A glutamate in a loop, flanked by valine and leucine, gave this site its character: a negative charge amid hydrophobic side chains. The target was an ArsR family transcriptional regulator from Eremococcus coleocola, possibly a single domain of it, and the binder was a nanobody.

Target sequence: MQHEHELVQIFKLLGHPIRLTIVKLLSDADHMTVGAIVDAVELPQPTVSQQLAKLKAGNIVDAERAGTNVKYSLSNPIVKQIVKDIK

Starting nanobody: QVQLVESGGGLVQAGGSLRLSCAASGYTSSIVFMGWYRQAPGKERELVAGISIRLGLTYYADSVKGRFTISRDNAKNTVYLQMNSLKPEDTAVYYCAAFVKSRSEPAYWGQGTQVTVSS

This is the structural model for those sequences.
Amino acid sequence: MQHEHELVQIFKLLGHPIRLTIVKLLSDADHMTVGAIVDAVELPQPTVSQQLAKLKAGNIVDAERAGTNVKYSLSNPIVKQIVKDIK
Amino acid sequence: QVQLVESGGGLVQAGGSLRLSCAASGYTSSIVFMGWYRQAPGKERELVAGISIRLGLTYYADSVKGRFTISRDNAKNTVYLQMNSLKPEDTAVYYCAAFVKSRSEPAYWGQGTQVTVSS
Repeated sequence: MQHEHELVQIFKLLGHPIRLTIVKLLSDADHMTVGAIVDAVELPQPTVSQQLAKLKAGNIVDAERAGTNVKYSLSNPIVKQIVKDIK
Repeated sequence: QVQLVESGGGLVQAGGSLRLSCAASGYTSSIVFMGWYRQAPGKERELVAGISIRLGLTYYADSVKGRFTISRDNAKNTVYLQMNSLKPEDTAVYYCAAFVKSRSEPAYWGQGTQVTVSS
């Protein structure tokens, strides 16, 4: 029940083409700055930042400050496994 | 340089449809994202819908999801915005915009086309 509720929330968040693409990028990298993600997806930075905020609020990614930059990484072990299986 | 020319705006009753077109000309190979912004009187310009050129990733603002569809014709360097189930709150000047490289703001803007939705 609790595990299934978490899975439903994960699929709702990943059921978005931009968010799924970001999560796939992060699965291949240890971490990425917002600028690196923006360059890879070729979307406006405010759009990417908004999607990253949703992923963070959903406990899919973590944000870590590194100097003047913020770096994002996948932190959710369920999401890590999901992305591994669908590659 | 890049020029963006919009067409398709006009007056329509609530529940109706309009289709906007944006033709890009000039050095269009530099464009990485094309989209539509809108600005209602007294409000900030907001990104409504857009598409990345290389990846085909689409973006929609929450207020238009399920009603608007963005599409692209690569052969014509043209982006279309199909606007269905229009509401009075969709009334605005709609601007085509293009990003060159990963900028936070568009490099090029069209002149805008008025969309007016009457109740």

All structures and outcomes here were computed, and none was measured in an experiment. Numbering runs sequentially along each chain and follows no antibody scheme.

That glutamate was the target's Glu42. At the start, the binder's Arg54 formed a salt bridge with it and Val32 rested against it, while Phe33 and Phe99 covered the adjoining loop. The binder's Leu55, Leu57 and Tyr59 lay against nearby helices, and its Ser102 hydrogen-bonded to the target's Asp39. Each round mutated the working design, the best so far.

Round 1 changed serine 52 to glutamate and serine 104 to threonine, and was predicted to diminish binding sharply. No reliable complex emerged. The binder's Ser52 in CDR2 had grazed the target's Val41, Glu42 and Leu43, so a larger, acidic residue may have been crowded or repelled, although the two mutations were not separated.

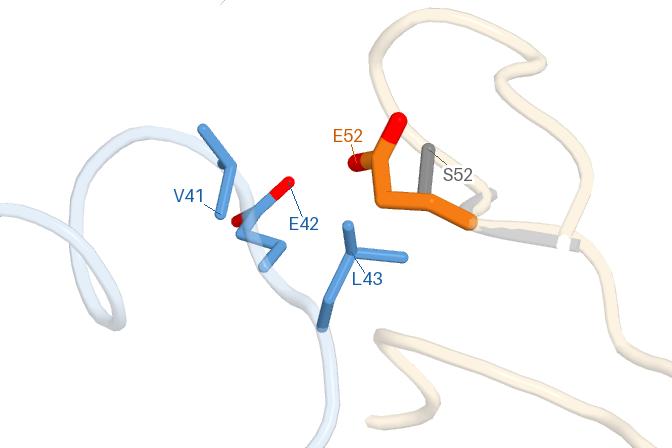
Serine 52 to glutamate, overlaid on the earlier pose by the target's Val41, Glu42 and Leu43, with the old side chain gray, the new one orange and target residues blue. The close-ups each come from a single predicted structure, whose polar contacts are dashed; the text follows the consensus of the predictions, so the two can differ.

Round 2 tried phenylalanine 33 to tyrosine with serine 104 to tyrosine. The pair was predicted to be strongly deleterious, leaving the binder's placement uncertain. Phe33 in CDR1 had lain against the target's Leu43 and Pro44, where a hydroxyl might lack a partner; added bulk at CDR3 position 104 could equally have interfered.

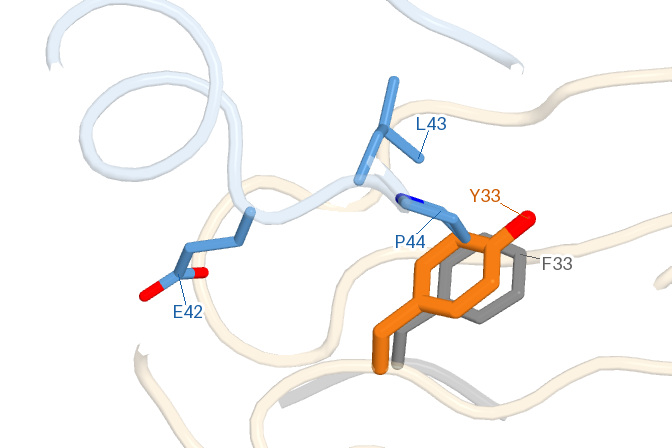
Phenylalanine 33 to tyrosine near the target's Glu42, Leu43 and Pro44.

In round 3, threonine 28 to isoleucine, leucine 55 to arginine and serine 102 to arginine were together predicted to diminish binding. The binder's Arg55 kept contact with the target's Val41 and added a hydrogen bond to the Ala40 backbone. Arg102 formed a salt bridge with the target's Asp39, while position 28 stayed off the interface. These apparently favorable contacts did not explain the decline.

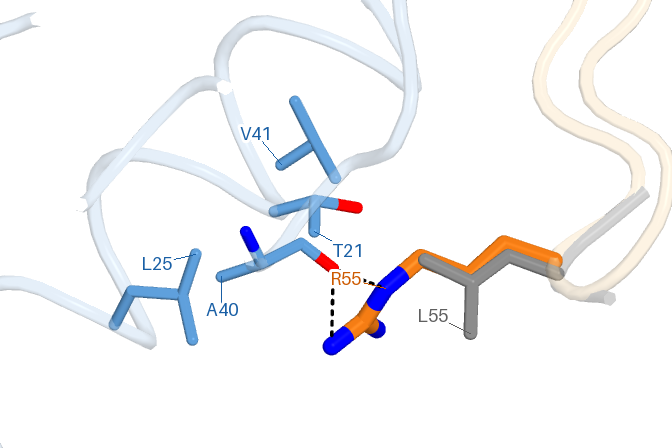
Leucine 55 to arginine among the target's Thr21, Leu25, Ala40 and Val41.

Round 4 combined leucine 55 to valine, glutamate 105 to arginine and alanine 107 to leucine, and was predicted to boost binding. In CDR3, Glu105 had lacked a stable partner, whereas Arg105 lay against the target's Val38 and formed a salt bridge with Asp39, replacing Ser102 as its partner. Val55 still touched the target's Val41, whose backbone gained a hydrogen bond from Ser52, and Leu107 made no lasting contact. The charge reversal was a plausible contributor, and all three mutations entered the working design.

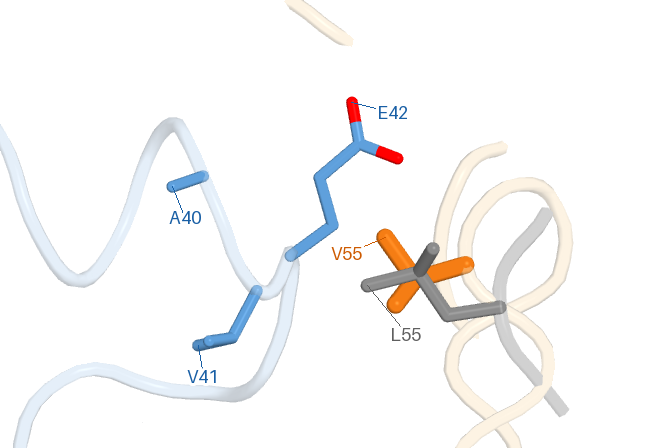
Leucine 55 to valine beside the target's Ala40, Val41 and Glu42.

Valine 55 to leucine, valine 100 to serine and serine 104 to proline, in round 5, were predicted to be neutral. Leu55 met the target's Val41 as valine had, suggesting that either aliphatic residue served, and positions 100 and 104 remained out of steady contact. The binder's Arg103 gained a salt bridge to Asp39 without net benefit, and the working design stood.

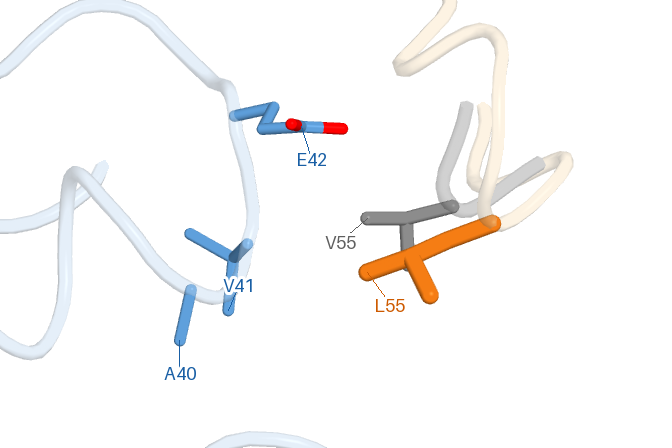
Valine 55 to leucine beside the target's Ala40, Val41 and Glu42.

Round 6 brought valine 32 to threonine, isoleucine 53 to methionine and serine 102 to arginine, a set predicted to be deleterious. Thr32 still rested on the target's Glu42, Met53 found no steady partner, and Arg102 only brushed Asp39. The binder's Ser52 lost its hydrogen bond to the Val41 backbone, which may have mattered, but no single mutation could be blamed.

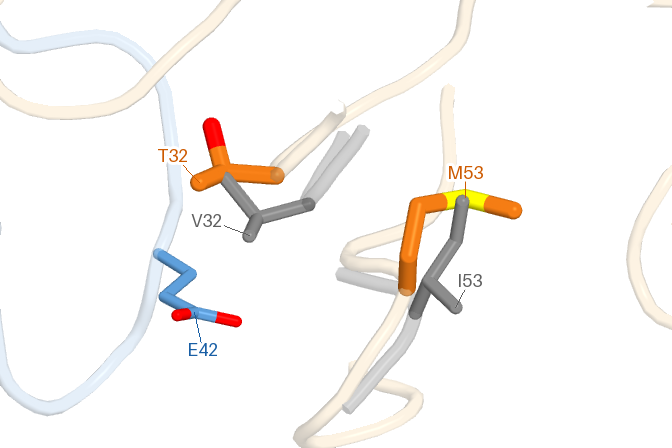
Valine 32 to threonine and isoleucine 53 to methionine, with the target's Glu42.

Round 7 tested leucine 57 to phenylalanine alone, and the prediction was a steep loss of binding. Leu57 in CDR2 had nestled among the target's Pro17, Thr21 and Val41; with phenylalanine, the complex could not be modelled reliably. The rigid ring was probably too large or the wrong shape for that hollow.

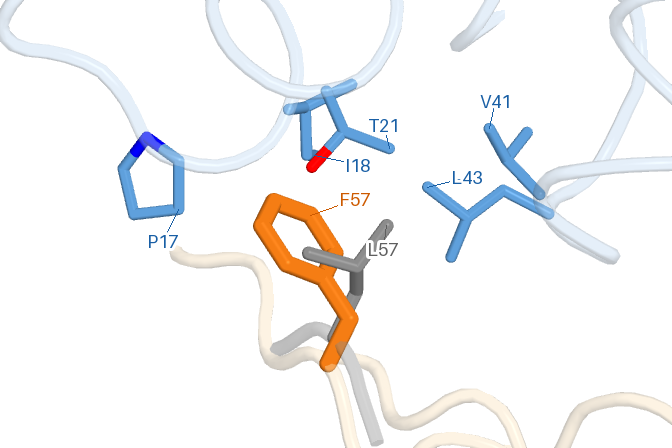
Leucine 57 to phenylalanine, overlaid on the earlier pose among the target's Pro17, Ile18, Thr21, Val41 and Leu43.

Arginine 105 to histidine, the sole mutation of round 8, was predicted to diminish binding. The contact with the target's Val38 and the salt bridge to Asp39 gave way to a glancing touch on Asp39. Shorter and mostly uncharged, histidine apparently could not supply arginine's reach or charge.

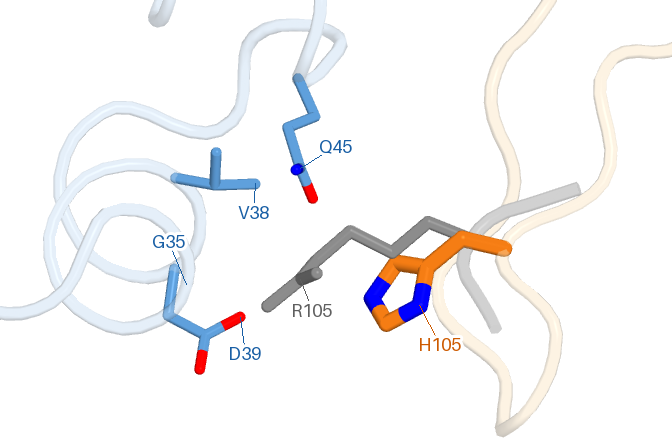
Arginine 105 to histidine near the target's Gly35, Val38, Asp39 and Gln45.

Round 9 paired isoleucine 53 to leucine with threonine 58 to tyrosine and was predicted to be beneficial. Both joined the working design. Position 53 had no steady target contact before or after, and position 58 merely skimmed the target's Ile18 in either form. The contacts left the gain unexplained, though an effect on the shape of CDR2 was conceivable.

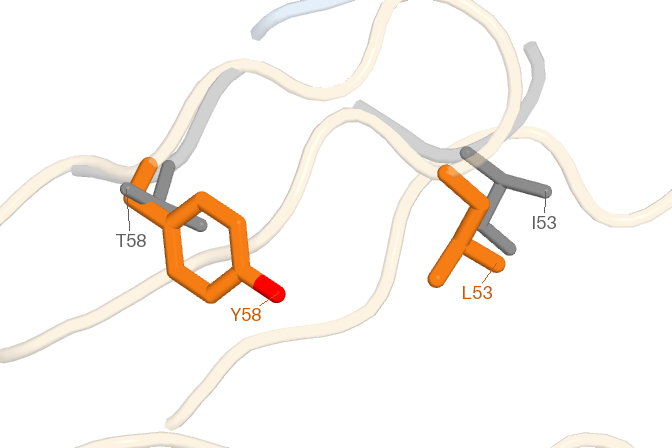
Threonine 58 to tyrosine and isoleucine 53 to leucine, with no target residue near enough to draw.

In round 10, arginine 54 to isoleucine and arginine 105 to tryptophan were predicted to diminish binding severely. No dependable arrangement of the two proteins remained. The arginines had formed salt bridges with the target's Glu42 and Asp39, respectively, and hydrophobic replacements presumably left those carboxylates poorly compensated.

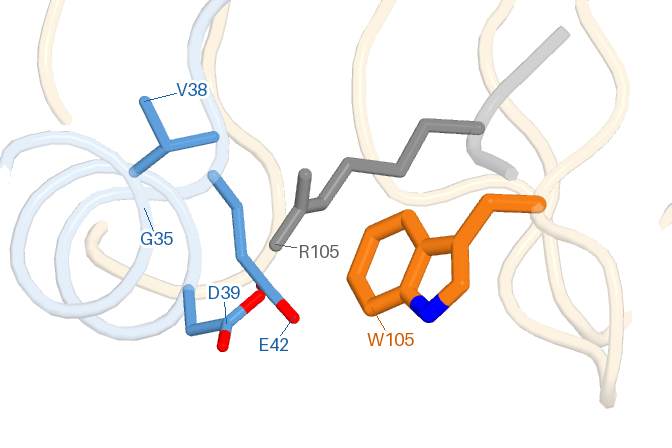
Arginine 105 to tryptophan, overlaid on the earlier pose near the target's Gly35, Val38, Asp39 and Glu42.

Round 11 introduced leucine 57 to tyrosine, tyrosine 59 to isoleucine and arginine 105 to methionine, which proved strongly deleterious in prediction. The binder again had no credible placement. Position 57 received another ring, the aromatic side chain covering the target's Ile18 and Thr47 was removed, and Asp39 lost its charged partner. Any of these could have contributed.

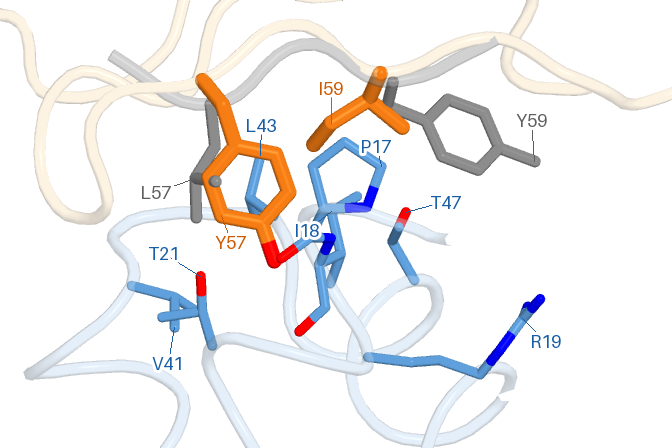
Leucine 57 to tyrosine and tyrosine 59 to isoleucine, overlaid on the earlier pose near the target's Pro17, Ile18, Thr21, Val41 and Thr47.

Round 12 restored starting residues through valine 55 to leucine, tyrosine 58 to threonine and arginine 105 to glutamate, and was predicted to be deleterious. Leu55 retained the target's Val41 and Thr58 still skimmed Ile18, but Glu105 had no stable contact and Ser52 lost its bond to the Val41 backbone. Placing an acid near the target's Asp39 was a likely cost, though it was not isolated.

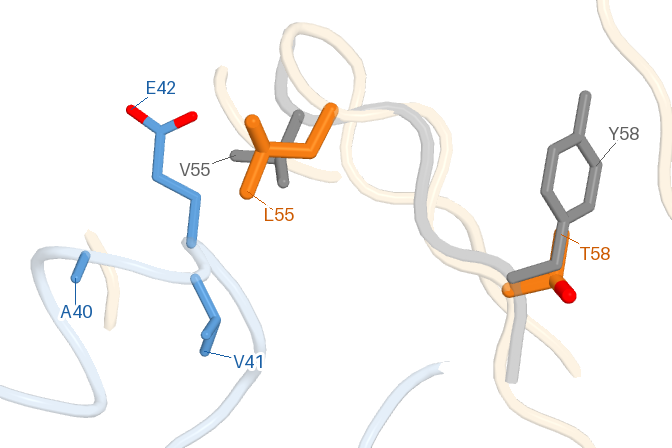
Valine 55 to leucine and tyrosine 58 to threonine, with the target's Ala40, Val41 and Glu42.

Round 13 changed only valine 32 to arginine, which was predicted to boost binding. Valine had simply leaned on the target's Glu42; arginine preserved that contact and added a salt bridge alongside the one from Arg54. A long, positive side chain evidently suited this acidic spot, and Arg32 was carried forward.

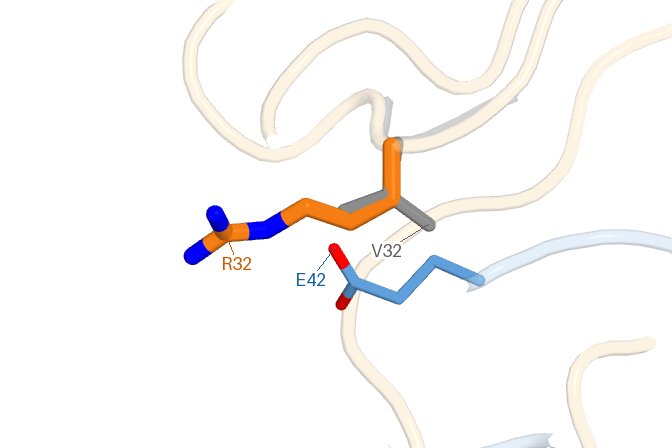
Valine 32 to arginine beside the target's Glu42.

For round 14, arginine 32 to glutamine, arginine 54 to alanine and tyrosine 58 to leucine were predicted to diminish binding. Gln32 hydrogen-bonded to the target's Glu42, Ala54 scarcely reached it, and Leu58 stayed marginal at Ile18. Glu42 thus lost its salt bridges, along with a backbone hydrogen bond from Ser52, and a neutral amide seemed insufficient compensation.

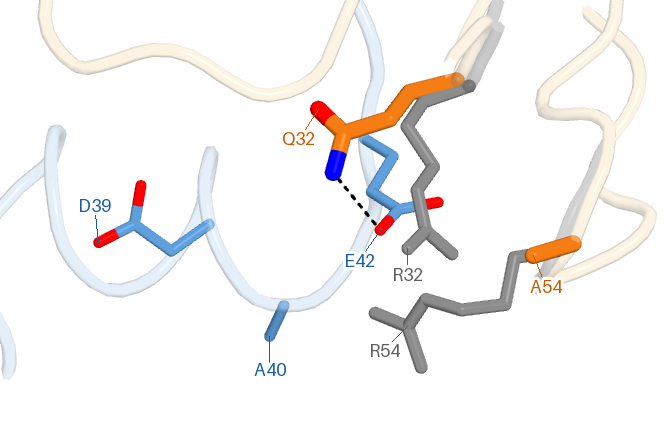
Arginine 32 to glutamine and arginine 54 to alanine near the target's Asp39, Ala40 and Glu42.

Serine 52 to threonine, by itself in round 15, was predicted to be deleterious. The binder's Ser52 had hydrogen-bonded to the backbone of the target's Val41 and Glu42, whereas threonine kept only the contact with Leu43. Its extra methyl group probably prevented the hydroxyl from settling against the backbone.

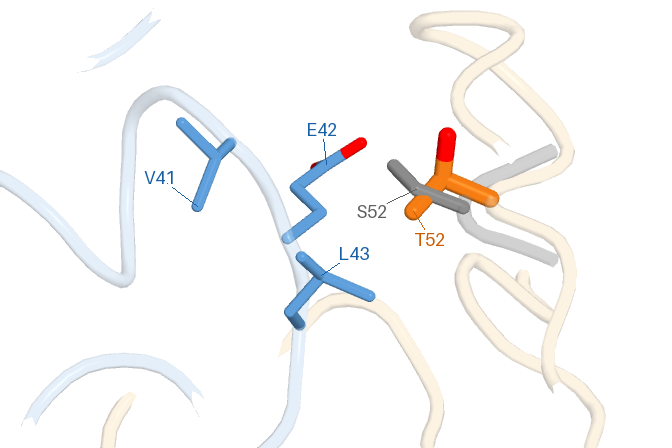
Serine 52 to threonine against the target's Val41, Glu42 and Leu43.

Round 16 made arginine 54 to tyrosine and phenylalanine 99 to valine, and predicted binding diminished. Tyr54 only grazed the target's Glu42, forfeiting the salt bridge. In CDR3, Phe99 had spanned the target's Glu42, Leu43 and Pro44, but valine hardly reached Pro44. Lost charge and lost surface could both have counted.

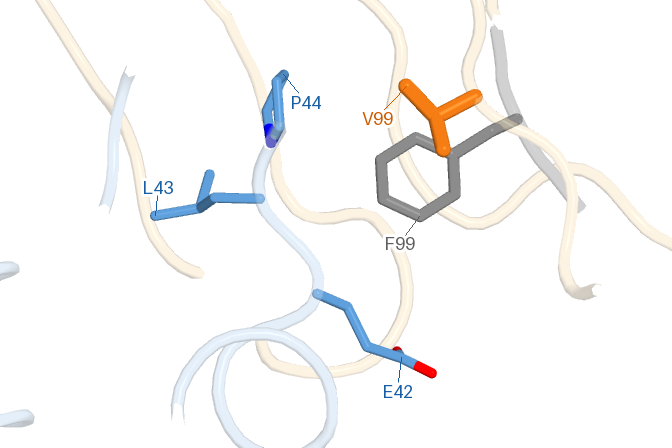
Phenylalanine 99 to valine near the target's Glu42, Leu43 and Pro44.

Round 17 joined phenylalanine 33 to leucine with arginine 105 to lysine and was predicted to be highly deleterious. Conservative as both looked, no trustworthy complex resulted. Leucine may have covered the target's Leu43 and Pro44 less well, or lysine may have lacked arginine's hydrogen-bonding geometry at Asp39.

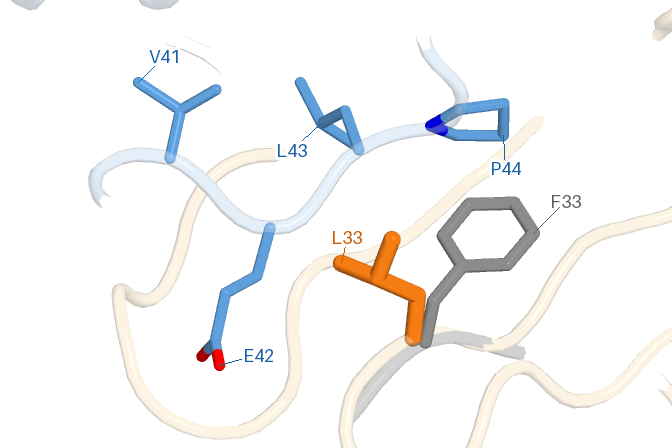
Phenylalanine 33 to leucine, overlaid on the earlier pose near the target's Val41, Glu42, Leu43 and Pro44.

The best design overall came from round 13. It differed from the start at Arg32, Leu53, Val55, Tyr58, Arg105 and Leu107, had a confidently modelled interface, and was predicted to bind far better than the starting nanobody.

Final nanobody: QVQLVESGGGLVQAGGSLRLSCAASGYTSSIRFMGWYRQAPGKERELVAGISLRVGLYYYADSVKGRFTISRDNAKNTVYLQMNSLKPEDTAVYYCAAFVKSRSRPLYWGQGTQVTVSS

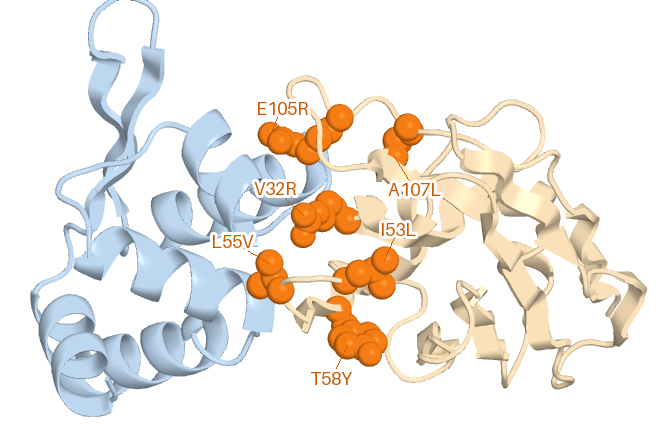
The whole final complex, with the target pale blue, the binder pale orange and side chains differing from the start as orange spheres.

The predictions favored binder arginines at 32 and 54 facing the target's Glu42, and at 105 facing Asp39. Single mutations supported 32 and 105, while Arg54 was only ever changed alongside other residues. Between the charged contacts, they favored a small serine at 52 to bond with the target's backbone, valine or leucine at 55 against Val41, and leucine at 57 among Pro17, Thr21 and Val41. Phe33 and Phe99 over the target's Leu43 and Pro44, and Tyr59 over Ile18 and Thr47, appeared worth keeping, although none was tested alone. Leu53 and Tyr58 helped as a pair for unclear reasons. The predictions argued against rings at 57, larger residues at 52 and surrendering the salt bridges at 32, 54 or 105. Placement seemed to matter as much as charge, since both variants with arginine at 102 fared worse, even the one that formed a salt bridge with the target's Asp39.